# A nanobody against a reductase

Target, a reductase: MLTLYVIKNCDTCRKARKALDHKGIPFKVHDLREDGLSAALLEHILHRVPLVKVLNTRSTTWRELPEEDKQDVDANKARRLILANPTLLKRPLLETNEGEILIGYRDGDYDKLQG

Starting nanobody, numbered sequentially along the chain: EVQLVESGGGLVKPGGSLRLSCAASGFAMRDYDIAWFRQAPGKEREFVSAILHGDFKLYVDSVKGRFTISRDNAKNSLYLQMNSLRAEDTAVYYCAADHPELSTKSDFSYWGQGTLVTVSS

The predicted pose of the binder on its target:
Amino acid sequence: MLTLYVIKNCDTCRKARKALDHKGIPFKVHDLREDGLSAALLEHILHRVPLVKVLNTRSTTWRELPEEDKQDVDANKARRLILANPTLLKRPLLETNEGEILIGYRDGDYDKLQG
Amino acid sequence: EVQLVESGGGLVKPGGSLRLSCAASGFAMRDYDIAWFRQAPGKEREFVSAILHGDFKLYVDSVKGRFTISRDNAKNSLYLQMNSLRAEDTAVYYCAADHPELSTKSDFSYWGQGTLVTVSS
């Protein structure tokens, strides 16, 4: 069963859901704010994809962080920031049945997926 | 053609220092997420440090305070200053690059061949 990790009011997340529905692939949706982002869930994600690939430094959330929070950031500090601010994760994230996580969505990204 | 070429590895005693370099060609380094990874013998490759959008620098916990990542956009080069080296820092160090808008995969798209760092008495 595929899992699509999303945040509410995310246009790329909506497009990703539509692409999976169109292909008829079974999946579940996990909203990182509404369904939660625990430390255990974050570690599950980070075992599958490097933190460096999923940290969203382009987000408004990132730009609004105090400058001291953005200096000399190690992995533990980044994890704490993400747990406090789930929008610091890139979204959507799609966990496949093979255990790979695909990051983001653009048209056609899911074309080769198998349910 | 995208190429990344690492240099600066060698043998050093614990507590010593090395400076690694990564020369890039085929793309402008300022437009990419760029990183150092390392792989110790018999271990999986692990993240070391990166420069992300907005010149944001990220480090793995074990190297914070000892390693400093930097970039020279004019020379299209990435650097890793490694101080207070420990035996556990022994590894092949890889430079990697990824386009922030085109990457849907968990791995970086471009990799160098690596440079060996050995920390030993």

None of these binders was made or assayed; all structures and effects on binding were computed.

## The CDR2 loop

The first candidate changed the binder's histidine 53 to tryptophan, with no predicted change in binding from the starting design, which remained the incumbent. Histidine had lain against the target's Arg58 and hydrogen-bonded to it. Tryptophan kept the packing and made a backbone hydrogen bond with the target's Thr57 instead, apparently an even exchange.

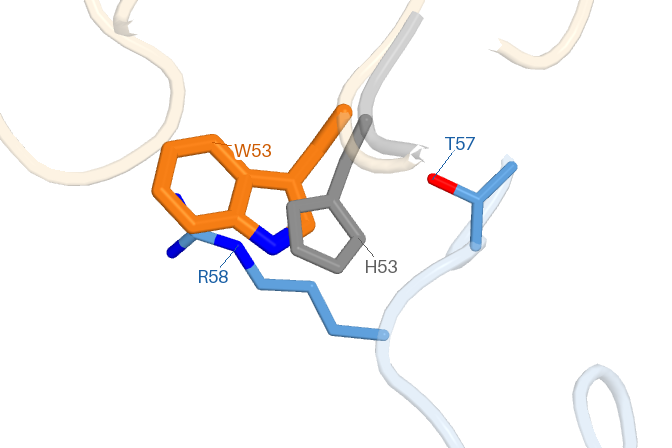
Histidine 53 to tryptophan, with the old side chain in gray, the new in orange, and the target's Thr57 and Arg58 in blue. Throughout, dashed lines are the polar contacts of just the one model drawn; the discussion ignores those that don't recur across predictions.

Changing phenylalanine 56 to methionine gave a candidate predicted to match the incumbent. The ring had rested against the target's Leu55, Thr57, Trp62, Lys70 and Val73. Methionine reached all but Lys70, suggesting that this largely nonpolar patch did not require an aromatic partner.

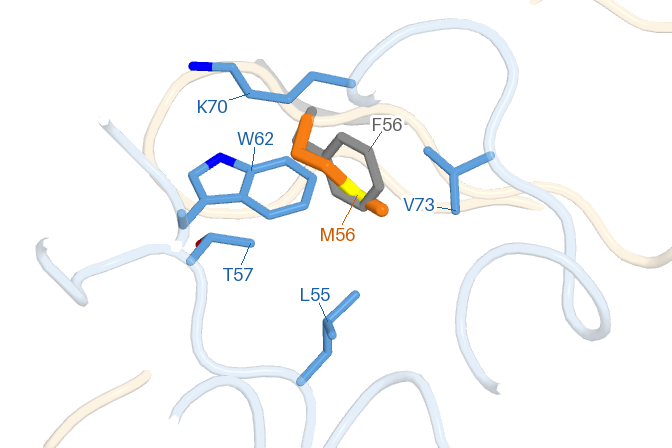
Phenylalanine 56 to methionine, with the target's Leu55, Thr57, Trp62, Lys70 and Val73.

Lysine 57 to threonine produced a computed tie with the incumbent. Either residue only grazed the target's Val73. Nearby, the binder's Leu52 lost contact with target Leu55, and its Tyr59 lost a backbone hydrogen bond to Val73, at no evident cost.

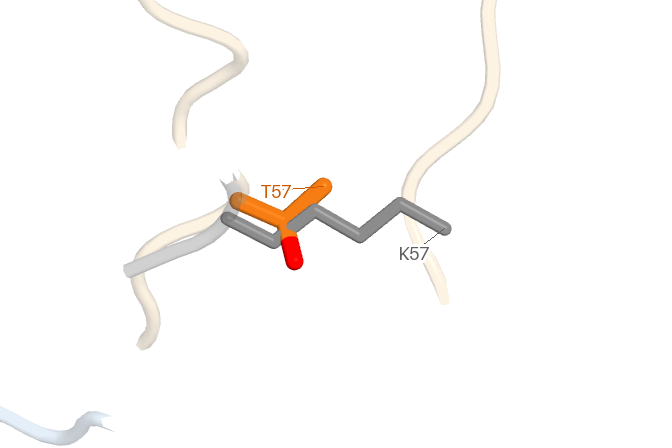
Lysine 57 to threonine, with no target residue near enough to be shown.

## CDR3 and the surface around the target's Lys53

Lysine 105 to arginine left predicted binding unchanged. Both residues hydrogen-bonded to the target's Lys53 through the binder's backbone, an interaction that need not depend on the side chain.

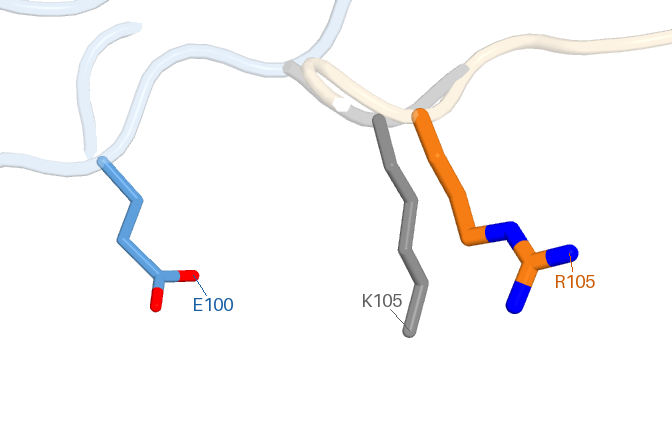
Lysine 105 to arginine, near the target's Glu100.

Lysine 105 to glutamine matched the incumbent in modelled binding. The backbone bond to the target's Lys53 survived again, so a positive charge at this position appeared dispensable.

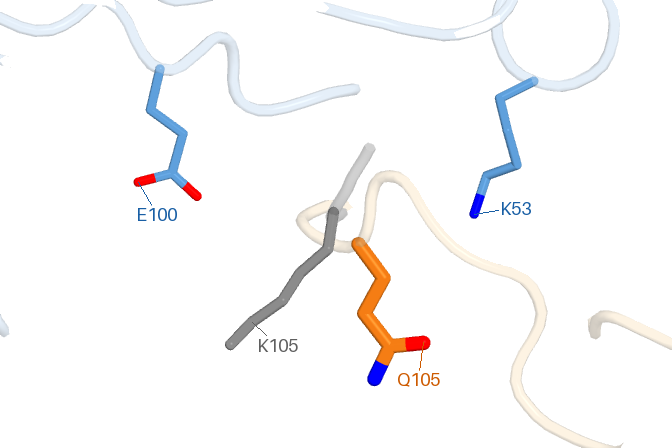
Lysine 105 to glutamine, near the target's Lys53 and Glu100.

With aspartate 107 to isoleucine, neither candidate nor incumbent held a predicted advantage. Aspartate's backbone had hydrogen-bonded to the target's Lys53, whereas isoleucine made only glancing contact. That bond probably contributed little.

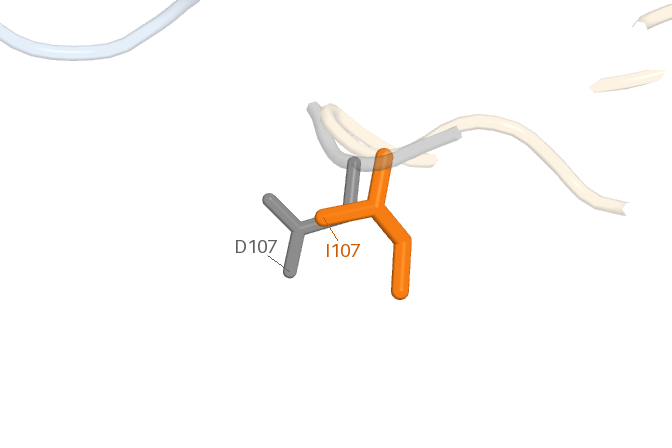
Aspartate 107 to isoleucine, with no target residue close enough to appear.

Glutamate 101 to aspartate brought no change in expected binding. Glutamate had scarcely reached the target's Arg106; aspartate made a backbone hydrogen bond to it and a salt bridge with the target's Arg58. The binder's Ser103 meanwhile lost its hydrogen bond to target Lys53, which may have offset these gains.

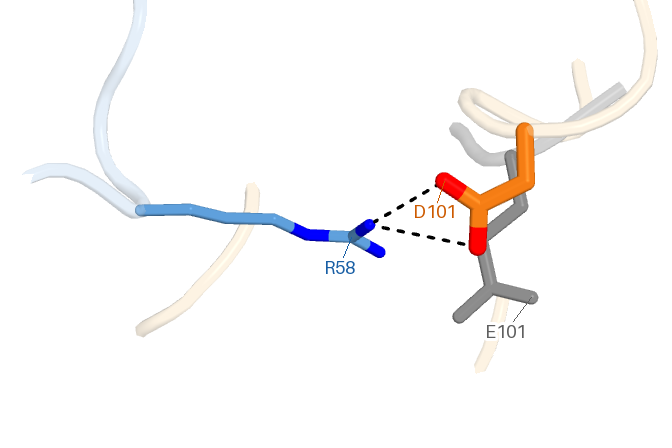
Glutamate 101 to aspartate, beside the target's Arg58.

The candidate carrying aspartate 98 to lysine was predicted to underperform the incumbent by a wide margin. Aspartate had formed a salt bridge with the target's Lys53, and after the edit the binder could not be placed reliably on the target. Reversing the charge plausibly turned attraction into repulsion.

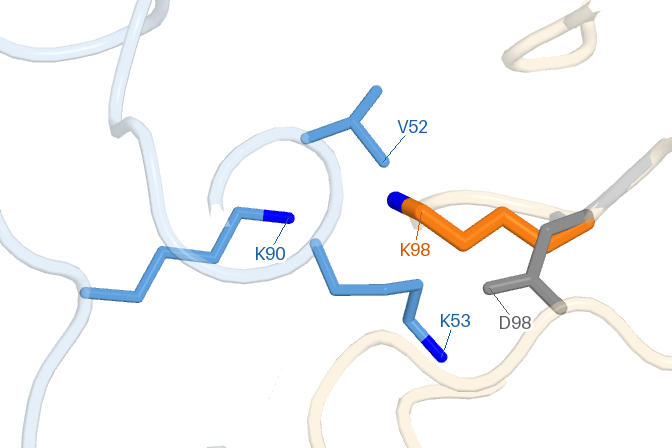
Aspartate 98 to lysine, superimposed on the incumbent's pose, with the target's Val52, Lys53 and Lys90.

Phenylalanine 108 to asparagine left a large predicted advantage with the incumbent. The ring had lain across the target's Val52 and Lys53, and the candidate yielded no dependable model of the complex. A small polar amide was probably a poor partner for valine and the hydrocarbon stem of lysine.

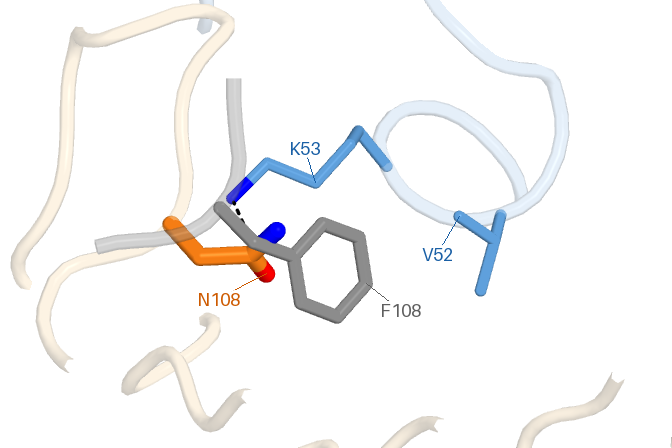
Phenylalanine 108 to asparagine, with the target's Val52 and Lys53.

Serine 103 to asparagine was a predicted improvement, and this candidate became the incumbent. Serine had hydrogen-bonded to the target's Lys53, while asparagine merely brushed that residue and target Ile103. The binder's backbone gained a hydrogen bond from Pro100 to target Lys90 and lost the one from Asp107 to Lys53. The loop may have settled more favorably, but asparagine's own contacts did not explain the gain.

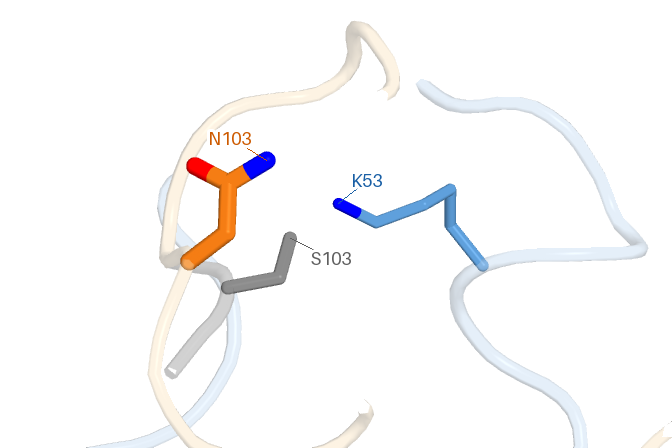
Serine 103 to asparagine, beside the target's Lys53.

## Nonpolar and aromatic positions in both loops

Leucine 102 to phenylalanine, made with Asn103 in place, was computed to match the new incumbent. Both side chains leaned on the target's Arg106. Farther away, the binder's Tyr59 lost a backbone bond with target Ala75, and its Asp61 lost contacts with target Asn76, without apparent penalty.

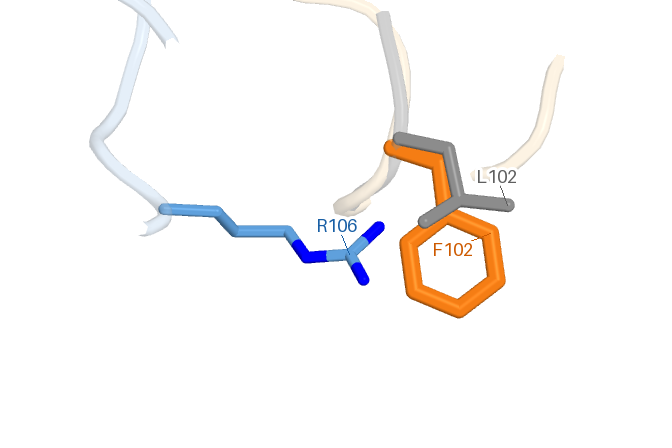
Leucine 102 to phenylalanine, beside the target's Arg106.

Tyrosine 59 to tryptophan ended in a predicted tie. Either residue paired backbone to backbone with the target's Val73 and Ala75, which may explain why the choice of ring mattered little.

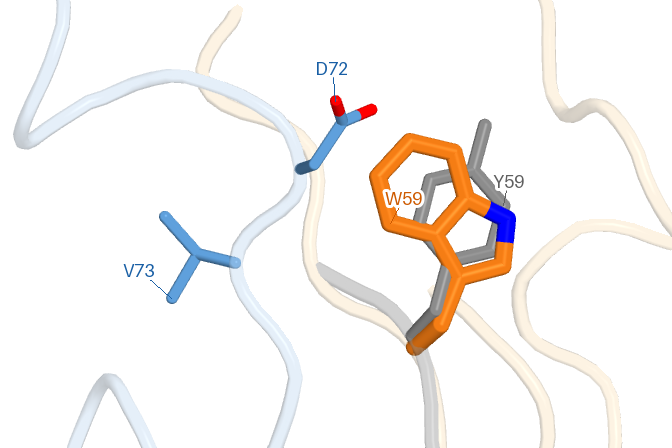
Tyrosine 59 to tryptophan, near the target's Asp72 and Val73.

Phenylalanine 56 to isoleucine showed no modelled change from the incumbent. Isoleucine stayed against the target's Thr57 and Trp62 but gave up Leu55 and Val73. Backbone bonds from binder Tyr59 to target Ala75 and from binder Pro100 to target Lys90 also disappeared. The ring's wider reach again seemed unnecessary.

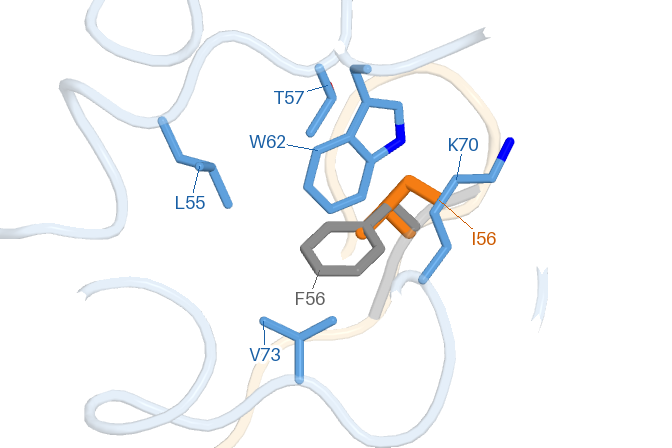
Phenylalanine 56 to isoleucine, with the target's Leu55, Thr57, Trp62, Lys70 and Val73.

Phenylalanine 108 to aspartate fell far below the incumbent in predicted binding. With the ring that had covered the target's Val52 and Lys53 removed, no convincing bound arrangement emerged. Even a charge complementary to Lys53 did not compensate, which, together with the asparagine result here, pointed to a need for nonpolar bulk.

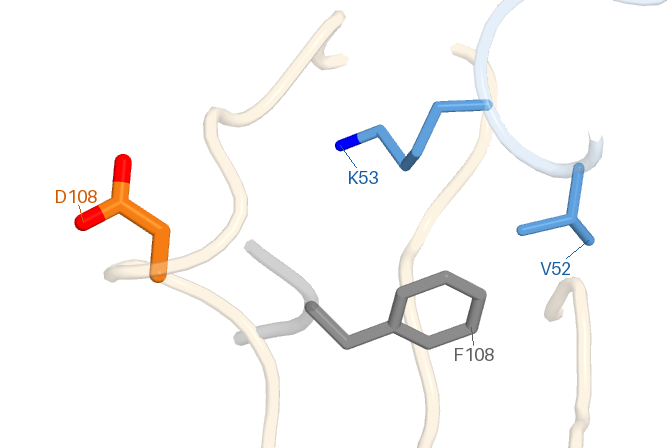
Phenylalanine 108 to aspartate, superimposed on the incumbent's pose, with the target's Val52 and Lys53.

## The patches at the target's Val49 and Trp62

For serine 106 to alanine, the predicted advantage went to the candidate, which became the incumbent and retained Asn103. Both residues sat against the target's Val49, so no new contact accounted for the difference. A methyl group may simply have suited this nonpolar neighbor better than a hydroxyl, which is costly to withdraw from water.

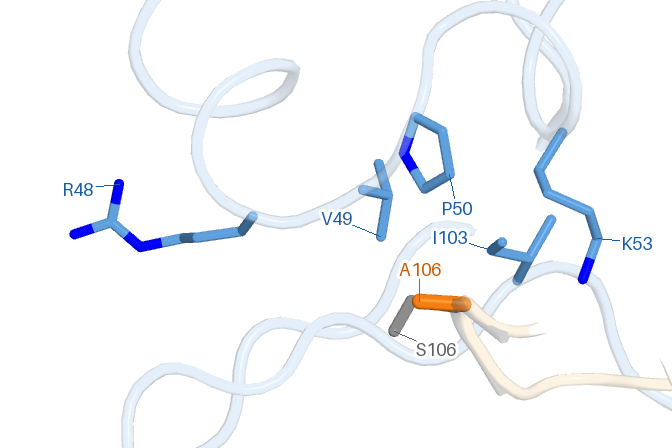
Serine 106 to alanine, with the target's Arg48, Val49, Pro50, Lys53 and Ile103.

Phenylalanine 56 to valine improved on that incumbent's predicted binding and was carried forward. Valine kept the target's Thr57 and Trp62 as partners and relinquished Leu55, Lys70 and Val73. The binder's Lys57 gained a backbone pairing with Val73 and its Tyr59 met target Asp72, while its Leu58 lost contact with target Leu51 and Asp74.

The smaller side chain may have let the adjoining strand fit the target's backbone better. Isoleucine had touched the same partners without benefit, perhaps because of its extra carbon, although it was tried before Ala106 was present.

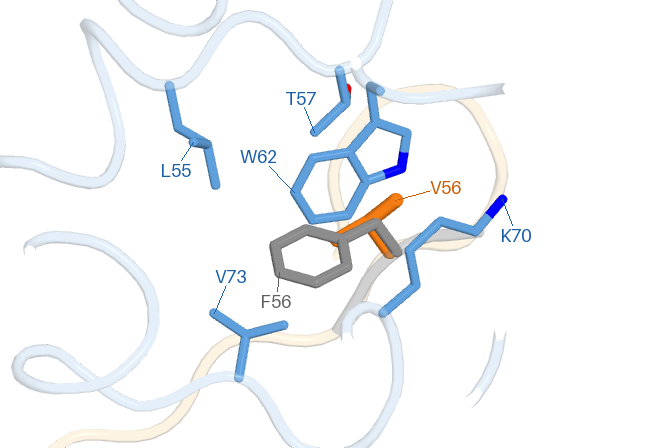
Phenylalanine 56 to valine, with the target's Leu55, Thr57, Trp62, Lys70 and Val73.

## The interface as a whole

The best design combined Val56, Asn103 and Ala106. It ranked far above the starting nanobody in predicted binding, and its interface was modelled with confidence.

Final sequence: EVQLVESGGGLVKPGGSLRLSCAASGFAMRDYDIAWFRQAPGKEREFVSAILHGDVKLYVDSVKGRFTISRDNAKNSLYLQMNSLRAEDTAVYYCAADHPELNTKADFSYWGQGTLVTVSS

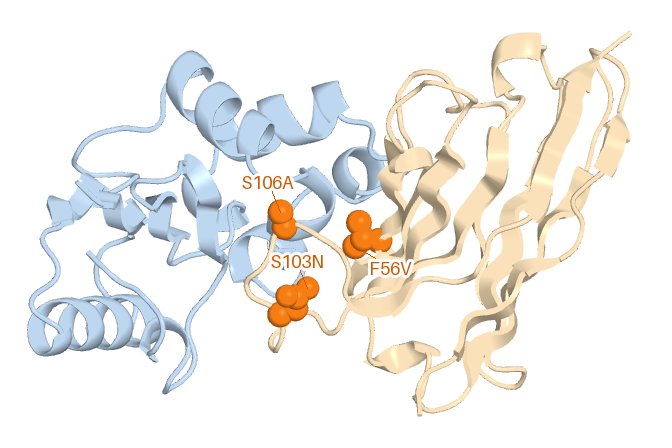
The final complex, with the target in pale blue, the binder in pale orange, and side chains that differ from the start as orange spheres.

The predictions favored a binder that met the target's Val52 and Lys53 with both charge and nonpolar surface: an acidic residue at binder position 98 for the salt bridge, and a large hydrophobic residue such as phenylalanine at 108. A positive charge at 98 and a small polar or acidic residue at 108 were the choices to avoid.

Elsewhere on the binder, they favored compact nonpolar side chains, with valine at 56 against target Thr57 and Trp62, and alanine at 106 against target Val49. Asparagine was preferred to serine at 103, possibly for its effect on the loop. The final model also paired the backbones of binder Lys57 and Tyr59 with target Val73, and that of binder Thr104 with target Ile103. A salt bridge joined binder Lys64 to target Asp74, though neither Lys64 nor Thr104 was varied.

Binder positions 53, 57, 59, 101, 102, 105 and 107 tolerated the edits tried, but larger rings and an added salt bridge brought no net gain. The predictions favored preserving Asp98 and Phe108 and refining the fit elsewhere over simply adding contacts.